# Tuning a minibinder against an SseB N-terminal domain

The binder covers a long, winding stretch of its target, an SseB protein N-terminal domain-containing protein from Desulfuromonadia. This surface begins at a largely nonpolar groove between helices, crosses an exposed strand edge, and ends at another nonpolar patch.

Target sequence: MTELDQALVPLRQSPRDHKSQANYFDLFLNSTFFVPILHVEHVTGADAEVAAEDVLPLILEVDGNDYMLLFDNKERLHAWAKAEVESVEVPGYVLAATTQPPLHWALNVGTEYTKQFIPEEIAWLKDSVEQCNAEAAGETEERIQ

The 66-residue minibinder lays its first helix in the groove, follows the surface with two more helices and a long loop, and rests its fourth helix on the far patch.

Starting binder: QKYADILLKLAEEKGIGASIEKSENPAFKKAIDAKKNGEGPKPKIKILSPEKYSDLMLAIRYYANQ

Co-folded model of the target and the binder:
Amino acid sequence: MTELDQALVPLRQSPRDHKSQANYFDLFLNSTFFVPILHVEHVTGADAEVAAEDVLPLILEVDGNDYMLLFDNKERLHAWAKAEVESVEVPGYVLAATTQPPLHWALNVGTEYTKQFIPEEIAWLKDSVEQCNAEAAGETEERIQ
Amino acid sequence: QKYADILLKLAEEKGIGASIEKSENPAFKKAIDAKKNGEGPKPKIKILSPEKYSDLMLAIRYYANQ
Repeated sequence: MTELDQALVPLRQSPRDHKSQANYFDLFLNSTFFVPILHVEHVTGADAEVAAEDVLPLILEVDGNDYMLLFDNKERLHAWAKAEVESVEVPGYVLAATTQPPLHWALNVGTEYTKQFIPEEIAWLKDSVEQCNAEAAGETEERIQ
Repeated sequence: QKYADILLKLAEEKGIGASIEKSENPAFKKAIDAKKNGEGPKPKIKILSPEKYSDLMLAIRYYANQ
């Protein structure tokens, strides 16, 4: 049971509590996640070399929505995949800053502590990262007051 | 707690925030459960448009090389 799993419990029990929401998503943004990846050969490429530039995230389409999978650890990833699958460890704040709508995330699928993220939530996370960066620069604090 | 105060402020002032009810798609959960049980078709694997998701692709490739 991870810290993020523990933070999900109050979020589920009290869905209107903004403090439980903020705590869960702050922890997400400050954590890292394993993103399953695929290697895609180029049409002209030889089998002898697969460069990191040919790496794509694993995306699942269900019900007309696209979901990028995320896992807290490799054990959860491999338990879901039932195989050894390559992955990249990426900070949560990077995922938030770079994910554009309409992409969804699905965290820890196949576990009790799975959470789907909709584009609206991801945009909320992205806005918080951008505002945090601006406050570190000292500009946004005065506008907010 | 780097982001918590900003997240809270955005949620309270603008009504923006998580909703577990809104975020959960039952069809996605059903597809994942079907794969686990060996029943029905697996979810489709998709390749995102590199043009549309260029920032995400660059980030993943950056961390793949670290």

All structures and binding effects here are computed, not measured, and may be mistaken. Each round applies several changes to the binder's running best, so an outcome belongs to the whole set.

## The helical groove and the central surface

Round 1 makes Y3→W/I6→M/L7→I/L8→Y. Binder Y3 and I6 meet the target around C132, L7 sits among target A22, F25, W124 and S128, and L8 touches target H18. With these changes on the binder, predicted binding goes down. The tryptophan reaches target Y93, but the isoleucine loses target S128 and a backbone hydrogen bond to W124. Its branching near the backbone may suit the groove less well, though no change is isolated. The starting design stays.

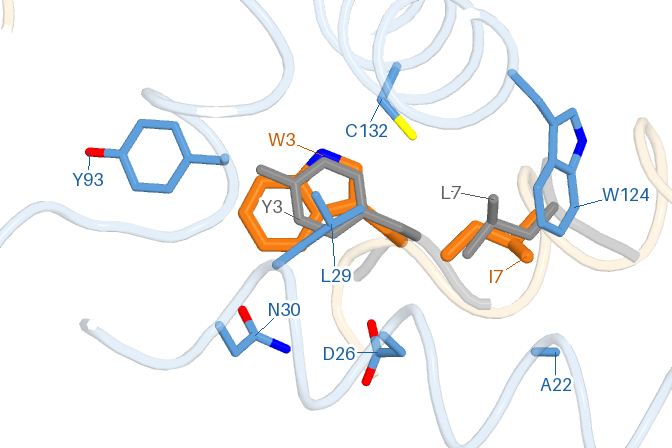
Y3→W and L7→I near target A22, Y93 and W124, with old side chains gray, new ones orange and target residues blue. Here and below, any dashes link polar atoms that lie close in one sampled model; the description keeps to bonds found in a majority of the models.

Round 2 tries L10→R/K36→L. Binder L10 lies against target W124, D127 and S128, while K36 has no lasting contact. This pair is expected to raise affinity greatly. The arginine keeps those neighbors, adding a salt bridge to target D127 and hydrogen bonds to S128 and the W124 backbone. The leucine settles among target L60, V62, Y67 and V109. Pairing a charge at the groove's rim or burying nonpolar surface could each explain the gain. Both changes carry forward.

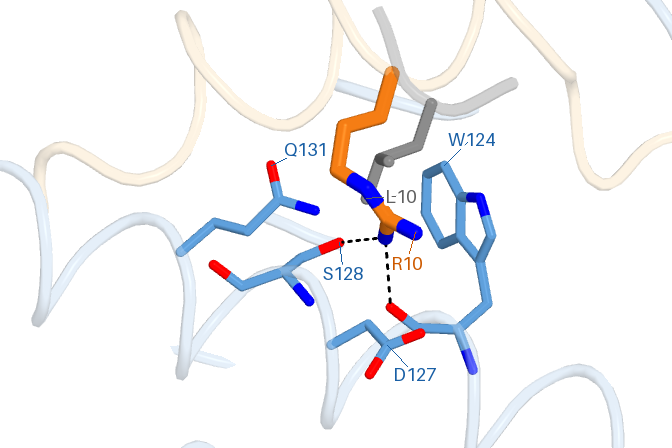
L10→R beside target W124, D127 and S128.

Round 3 brings R10→K/I20→T/L36→K/M57→L. Binder R10 and L36 hold the contacts just described, I20 touches target L11, P15, Q21 and F25, and M57 covers target L56 and P57. Of the running best and this variant, the better predicted binder is the running best. Position 10 loses its salt bridge, position 36 disengages, the threonine keeps only target L11, and the leucine only target P57. Any of these losses could contribute.

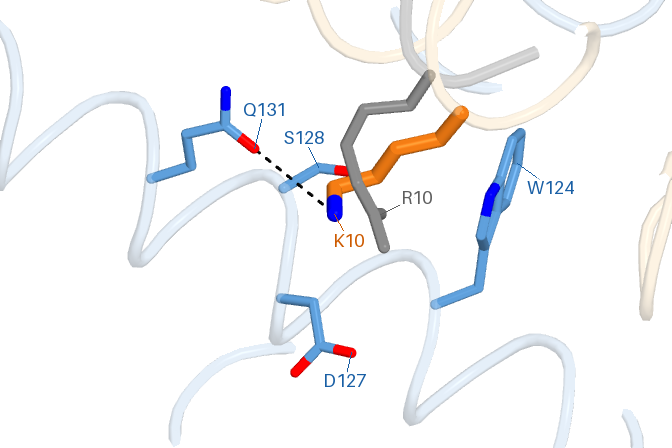
R10→K with target W124, D127 and Q131.

Round 4 makes D5→K/F28→L/K35→W/I47→P. In the running best, binder D5 and F28 lack stable contacts, K35 pairs with target D63, and I47 touches target L56. In the model, the set seems to enhance affinity. The leucine fits against target V62, Y67 and Q116, while the tryptophan lies along target K82 and hydrogen bonds to the W80 backbone. The lysine and proline make little or no contact, so positions 28 and 35 are the likelier contributors. All four changes join the running best.

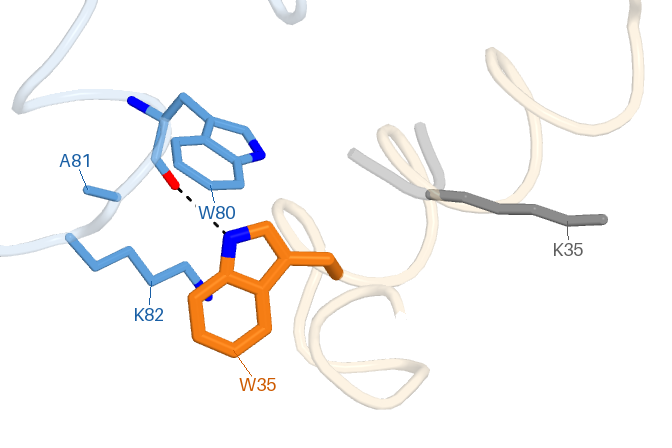
K35→W near target W80, A81 and K82, with the old binder laid onto the new pose.

## Around the second helix

Round 5 tests K14→F/I16→E. The backbone of binder K14 hydrogen bonds to target W124, and I16 nestles against target F25, E121 and W124. Computed binding falls relative to the running best. The phenylalanine finds no lasting partner, and the glutamate bonds to target W124 but leaves F25. A negative charge probably sits poorly between aromatic rings and the acidic target E121.

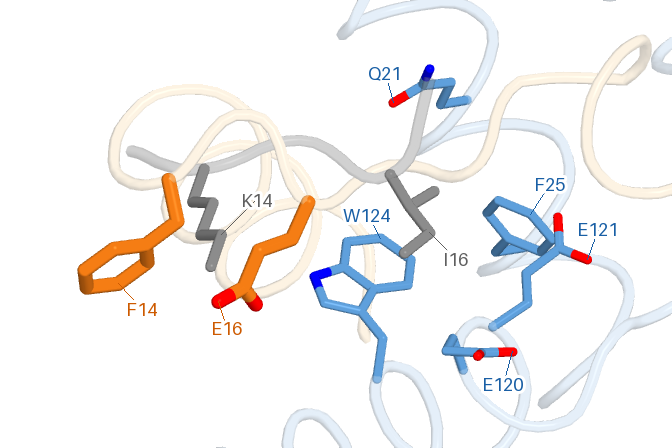
I16→E and K14→F near target F25, E121 and W124.

Round 6 combines L8→E/I20→V/N25→S/W35→Y. Binder L8 touches target H18, K19 and A22, I20 occupies the patch around target L11, N25 bonds to target D63 and Y67, and W35 meets target W80 and K82. These changes are expected to leave affinity about intact, and the running best stays. Positions 8 and 25 shed contacts, but valine retains target L11, P15 and F25, and tyrosine still bonds to the target W80 backbone. Both plausibly preserve the chemistry that matters.

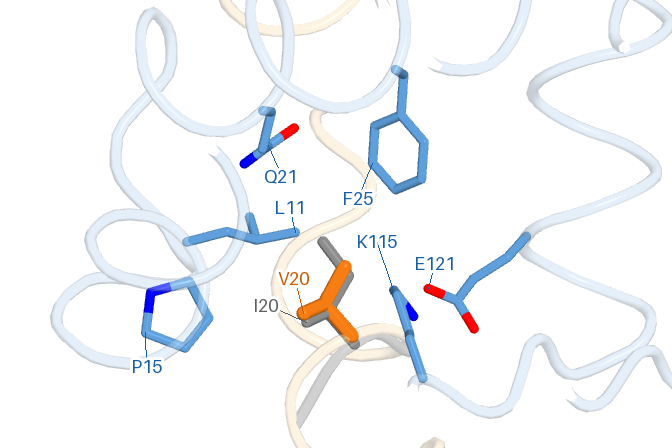
I20→V among target L11, P15 and F25.

## The far patch and the groove

Round 7 makes L8→R/W35→E/L36→D/Y63→I. Binder L8 lies by target H18, W35 against target K82, L36 now against target W80 and G110, and Y63 over target V90, P91 and V94. Between the two designs, the prediction favors the running best. The arginine keeps its neighbors and the aspartate pairs with target K82, but the glutamate only grazes target W80. The isoleucine trades target P91 and V94 for V88. A new salt bridge apparently cannot replace the coverage of the aromatic rings.

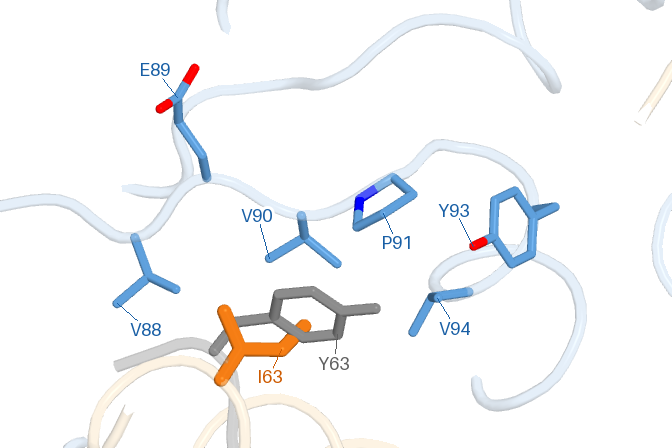
Y63→I beside target V88, V90, P91 and V94.

Round 8 tries A4→H/L7→N/L48→I/L56→W. Binder A4 sits close against target D26, L7 fills the groove, L48 touches target P57, I59 and L103, and L56 meets target M68 and T98. The set seems to diminish modelled affinity sharply. The histidine takes over neighbors of binder Y3, the asparagine disengages, and the isoleucine keeps only target I59, although the tryptophan reaches more of the patch. Added bulk at position 4 and polarity at position 7 probably shift the first helix out of its seat.

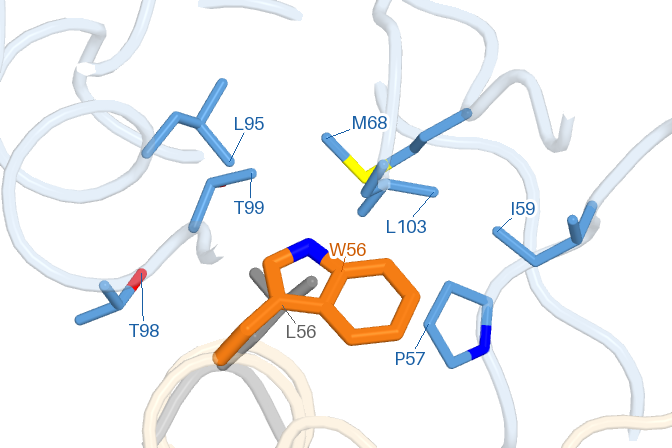
L56→W among target P57, I59, M68, T98 and L103.

## The groove's rim and the third helix

Round 9 makes L8→E/R10→L/L28→F/W35→F. Binder L8 touches target H18, R10 bonds to target W124 and S128, L28 contacts target V62 and Y67, and W35 bonds to target W80. Predicted binding drops far below the running best. Neither leucine at 10 nor phenylalanine at 35 has a side chain that donates hydrogen bonds, a likely cost. Position 28 also exchanges target V62 for A106, and the glutamate keeps only target A22.

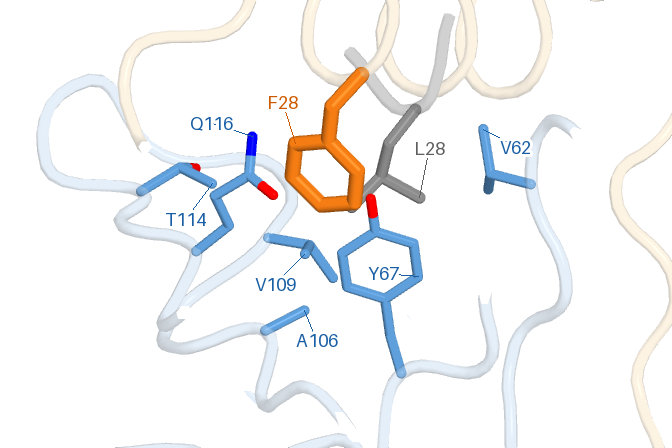
L28→F near target V62, Y67, A106 and Q116.

Round 10 tests R10→K/L36→K. Binder R10 lies along target W124, D127 and S128, and L36 touches target W80 and G110. The pair is expected to leave affinity essentially unchanged, and is not kept. Lysine 10 retains those neighbors without the hydrogen bonds, while lysine 36 bonds to the target G110 backbone. This points toward position 20 or 57 for the loss in round 3, although the surrounding binder has since changed.

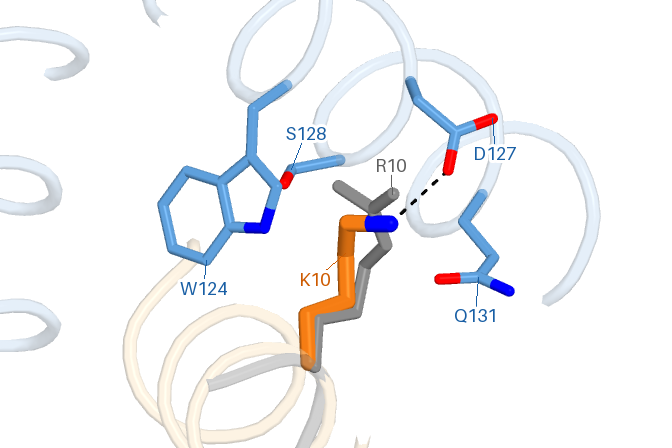
R10→K alongside target W124, D127 and S128.

Round 11 brings R10→L/E24→D/L36→K/Y53→D. Binder R10 and L36 start as before, E24 bonds to target Q116, and Y53 rests on target Q100, P102 and L103. The better predicted binder is the running best, by a wide margin. The leucine loses target W124, the lysine bonds to target G110, and both aspartates make only glancing contact. Leucine at 10 again accompanies a large loss, but removing the tyrosine ring could matter as much.

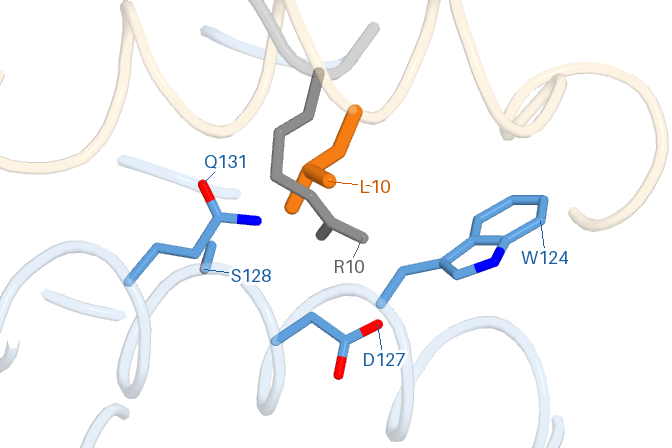
R10→L facing target W124, D127 and S128.

Round 12 makes S23→Q/L28→F/W35→M/K44→S. Binder S23 bonds to the target Q116 backbone, L28 touches target V62, W35 bonds to target W80, and K44 holds target E61 through both backbone and charge. These changes seem to weaken computed affinity greatly. The glutamine bonds instead to target K115 and E121, the phenylalanine again leaves target V62, and the methionine touches target W80 without a hydrogen bond. The serine's backbone pairs with target I59, suggesting that the long loop slips along the strand edge.

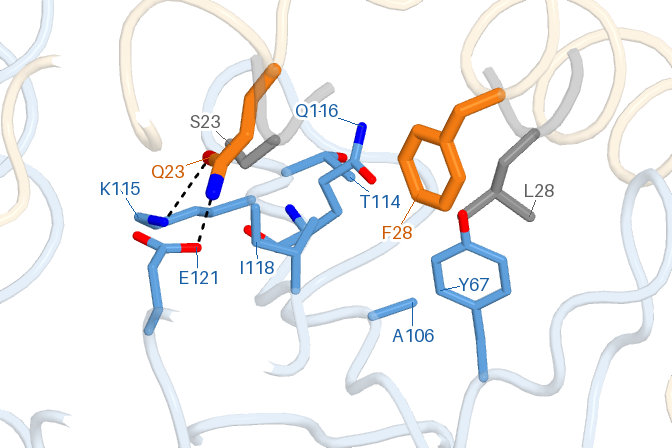
L28→F and S23→Q near target Y67, K115, Q116 and E121.

Round 13 tries S19→A/I32→V. Binder S19 touches target I118, and I32 meets target W80 and V109. Predicted binding is flat, so the running best stands. The alanine adds target E120, while the valine keeps only target V109. Such small changes may cancel, or may each matter little.

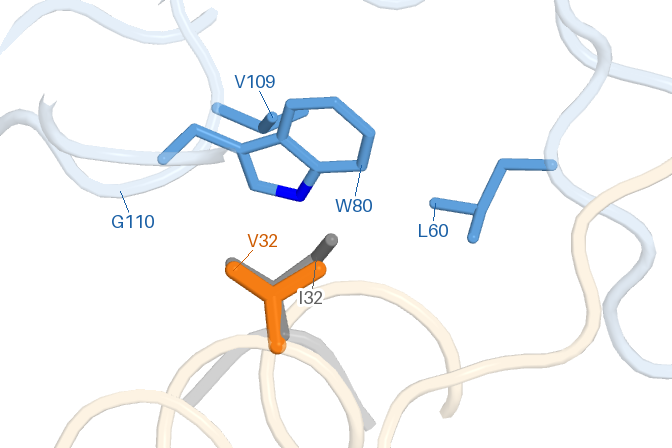
I32→V beside target W80 and V109.

## Along the fourth helix

Round 14 combines D55→L/A59→S/I60→V/R61→K. Binder D55 and A59 flank target T98, I60 touches target V35 and P57, and R61 pairs with target D54. Affinity is expected to stay about level, and nothing carries forward. The serine's contact is faint, but leucine keeps target T98, valine keeps target P57, and lysine preserves the salt bridge. Retaining nonpolar contact and charge probably suffices.

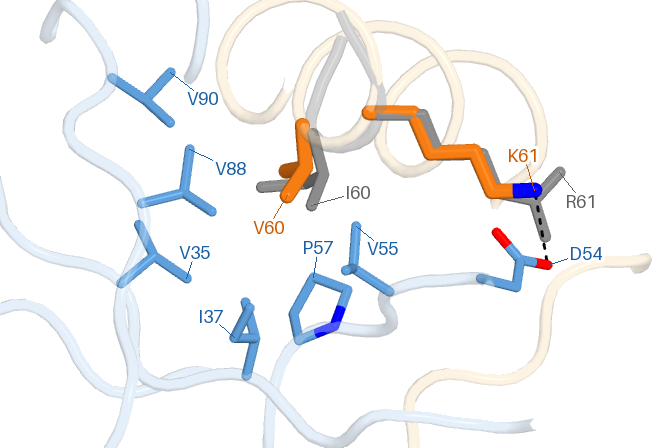
I60→V and R61→K near target V35, D54, P57 and V88.

Round 15 tests E12→W/M57→W. Binder E12 touches target H18, and M57 covers target L56 and P57. Neither design is the clearly better predicted binder, so the running best remains. Tryptophan 12 still meets only target H18, while tryptophan 57 gives up target P57 and bonds to the V55 backbone. The larger rings appear to find little extra surface to bury.

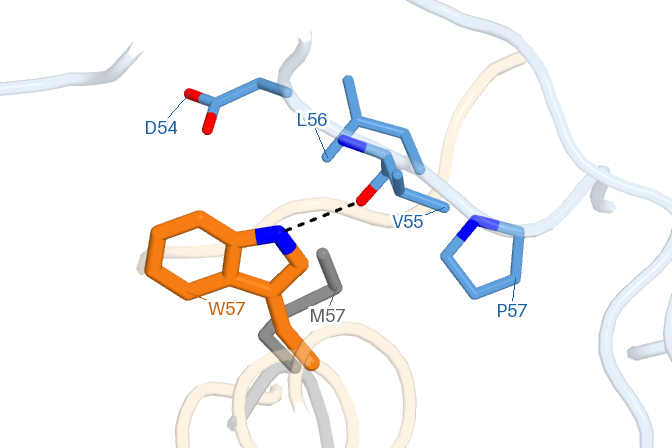
M57→W with target V55, L56 and P57.

## The groove and its neighboring patches

Round 16 makes Y3→I/I6→Q/A18→Q/R61→H. Binder Y3 spans target L29, N30, Y93, V129 and C132, I6 touches target Q131 and C132, A18 brushes target R16, and R61 pairs with target D54. The set seems to diminish predicted affinity severely. The isoleucine loses target N30, Y93 and V129, and the histidine forms no salt bridge. Glutamine 6 bonds to target E135, evidently too little to compensate. The missing ring and charge pair are both plausible causes.

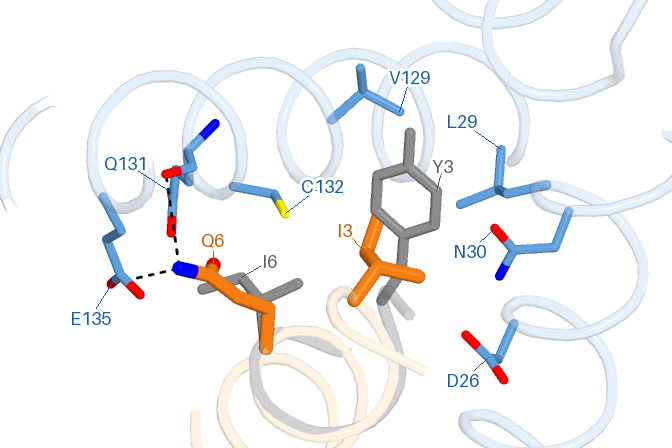
Y3→I and I6→Q near target L29, V129, C132 and E135.

Round 17 tries L7→A/L8→F/L36→I/Y63→A. Binder L7 and L8 line the groove around target A22, L36 touches target W80 and G110, and Y63 covers target V90, P91 and V94. Modelled binding goes steeply down. Alanine 7 scarcely reaches the groove, and alanine 63 touches only target V88. Positions 8 and 36 lose neighbors too. Shortening large side chains to methyl groups likely leaves nonpolar surface uncovered at both ends of the interface.

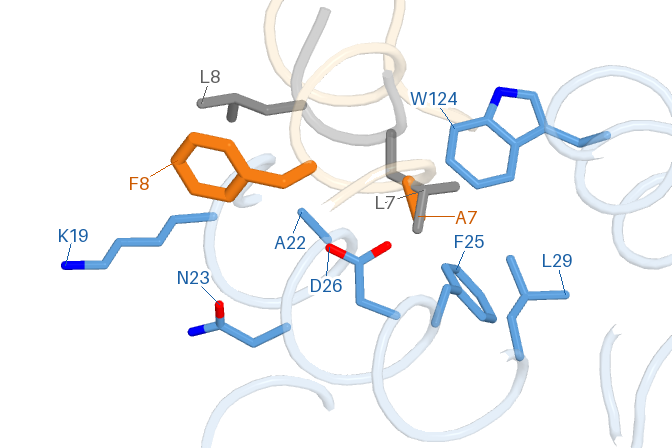
L7→A and L8→F among target A22, F25, D26 and W124.

Round 18 makes Q1→N/I20→R. Binder Q1 brushes target N30, and I20 sits against target L11, P15, Q21 and F25. The pair is expected to lower affinity. The asparagine's backbone bonds to target D26, but the arginine leaves the nonpolar patch for target E121. Together with the threonine and valine variants, this suggests that position 20 needs a hydrophobic side chain.

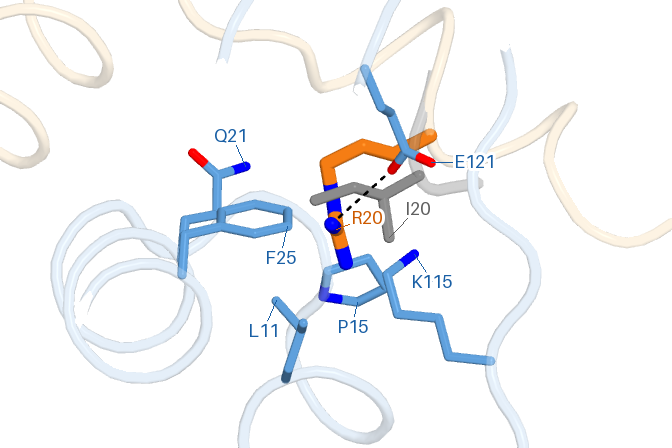
I20→R near target L11, P15, F25 and E121.

## What this target wants

The overall best is the round 4 design, carrying D5→K/L10→R/F28→L/K35→W/K36→L/I47→P. It is predicted to bind far better than the start, with a confidently modelled interface.

Final binder: QKYAKILLKRAEEKGIGASIEKSENPALKKAIDAWLNGEGPKPKIKPLSPEKYSDLMLAIRYYANQ

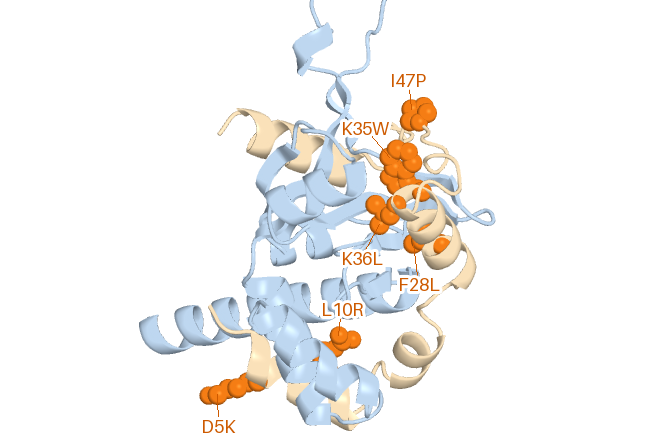
The whole final complex, with the target pale blue, the binder pale orange and side chains that differ from the start as orange spheres.

Because the changes come in groups, preferences at single positions are inferences. In the groove, the predictions favor an aromatic ring at binder position 3, a small residue at 4 and leucine at 7. At position 10 they favor arginine or lysine beside the acidic target D127. Positions 16 and 20 do best as hydrophobic side chains near target F25.

Across the center, they favor leucine over phenylalanine at binder position 28, and at 35 a ring that can donate a hydrogen bond, either tryptophan or tyrosine. Position 36 appears more tolerant. The favored designs keep the long loop paired with target I59 and E61, tyrosines at binder positions 53 and 63, and a positive charge at 61 facing target D54.

The predictions discourage shrinking the nonpolar anchors drastically, putting polar or charged groups in their place, and returning leucine to position 10. Extra bulk alone brings no expected gain in affinity.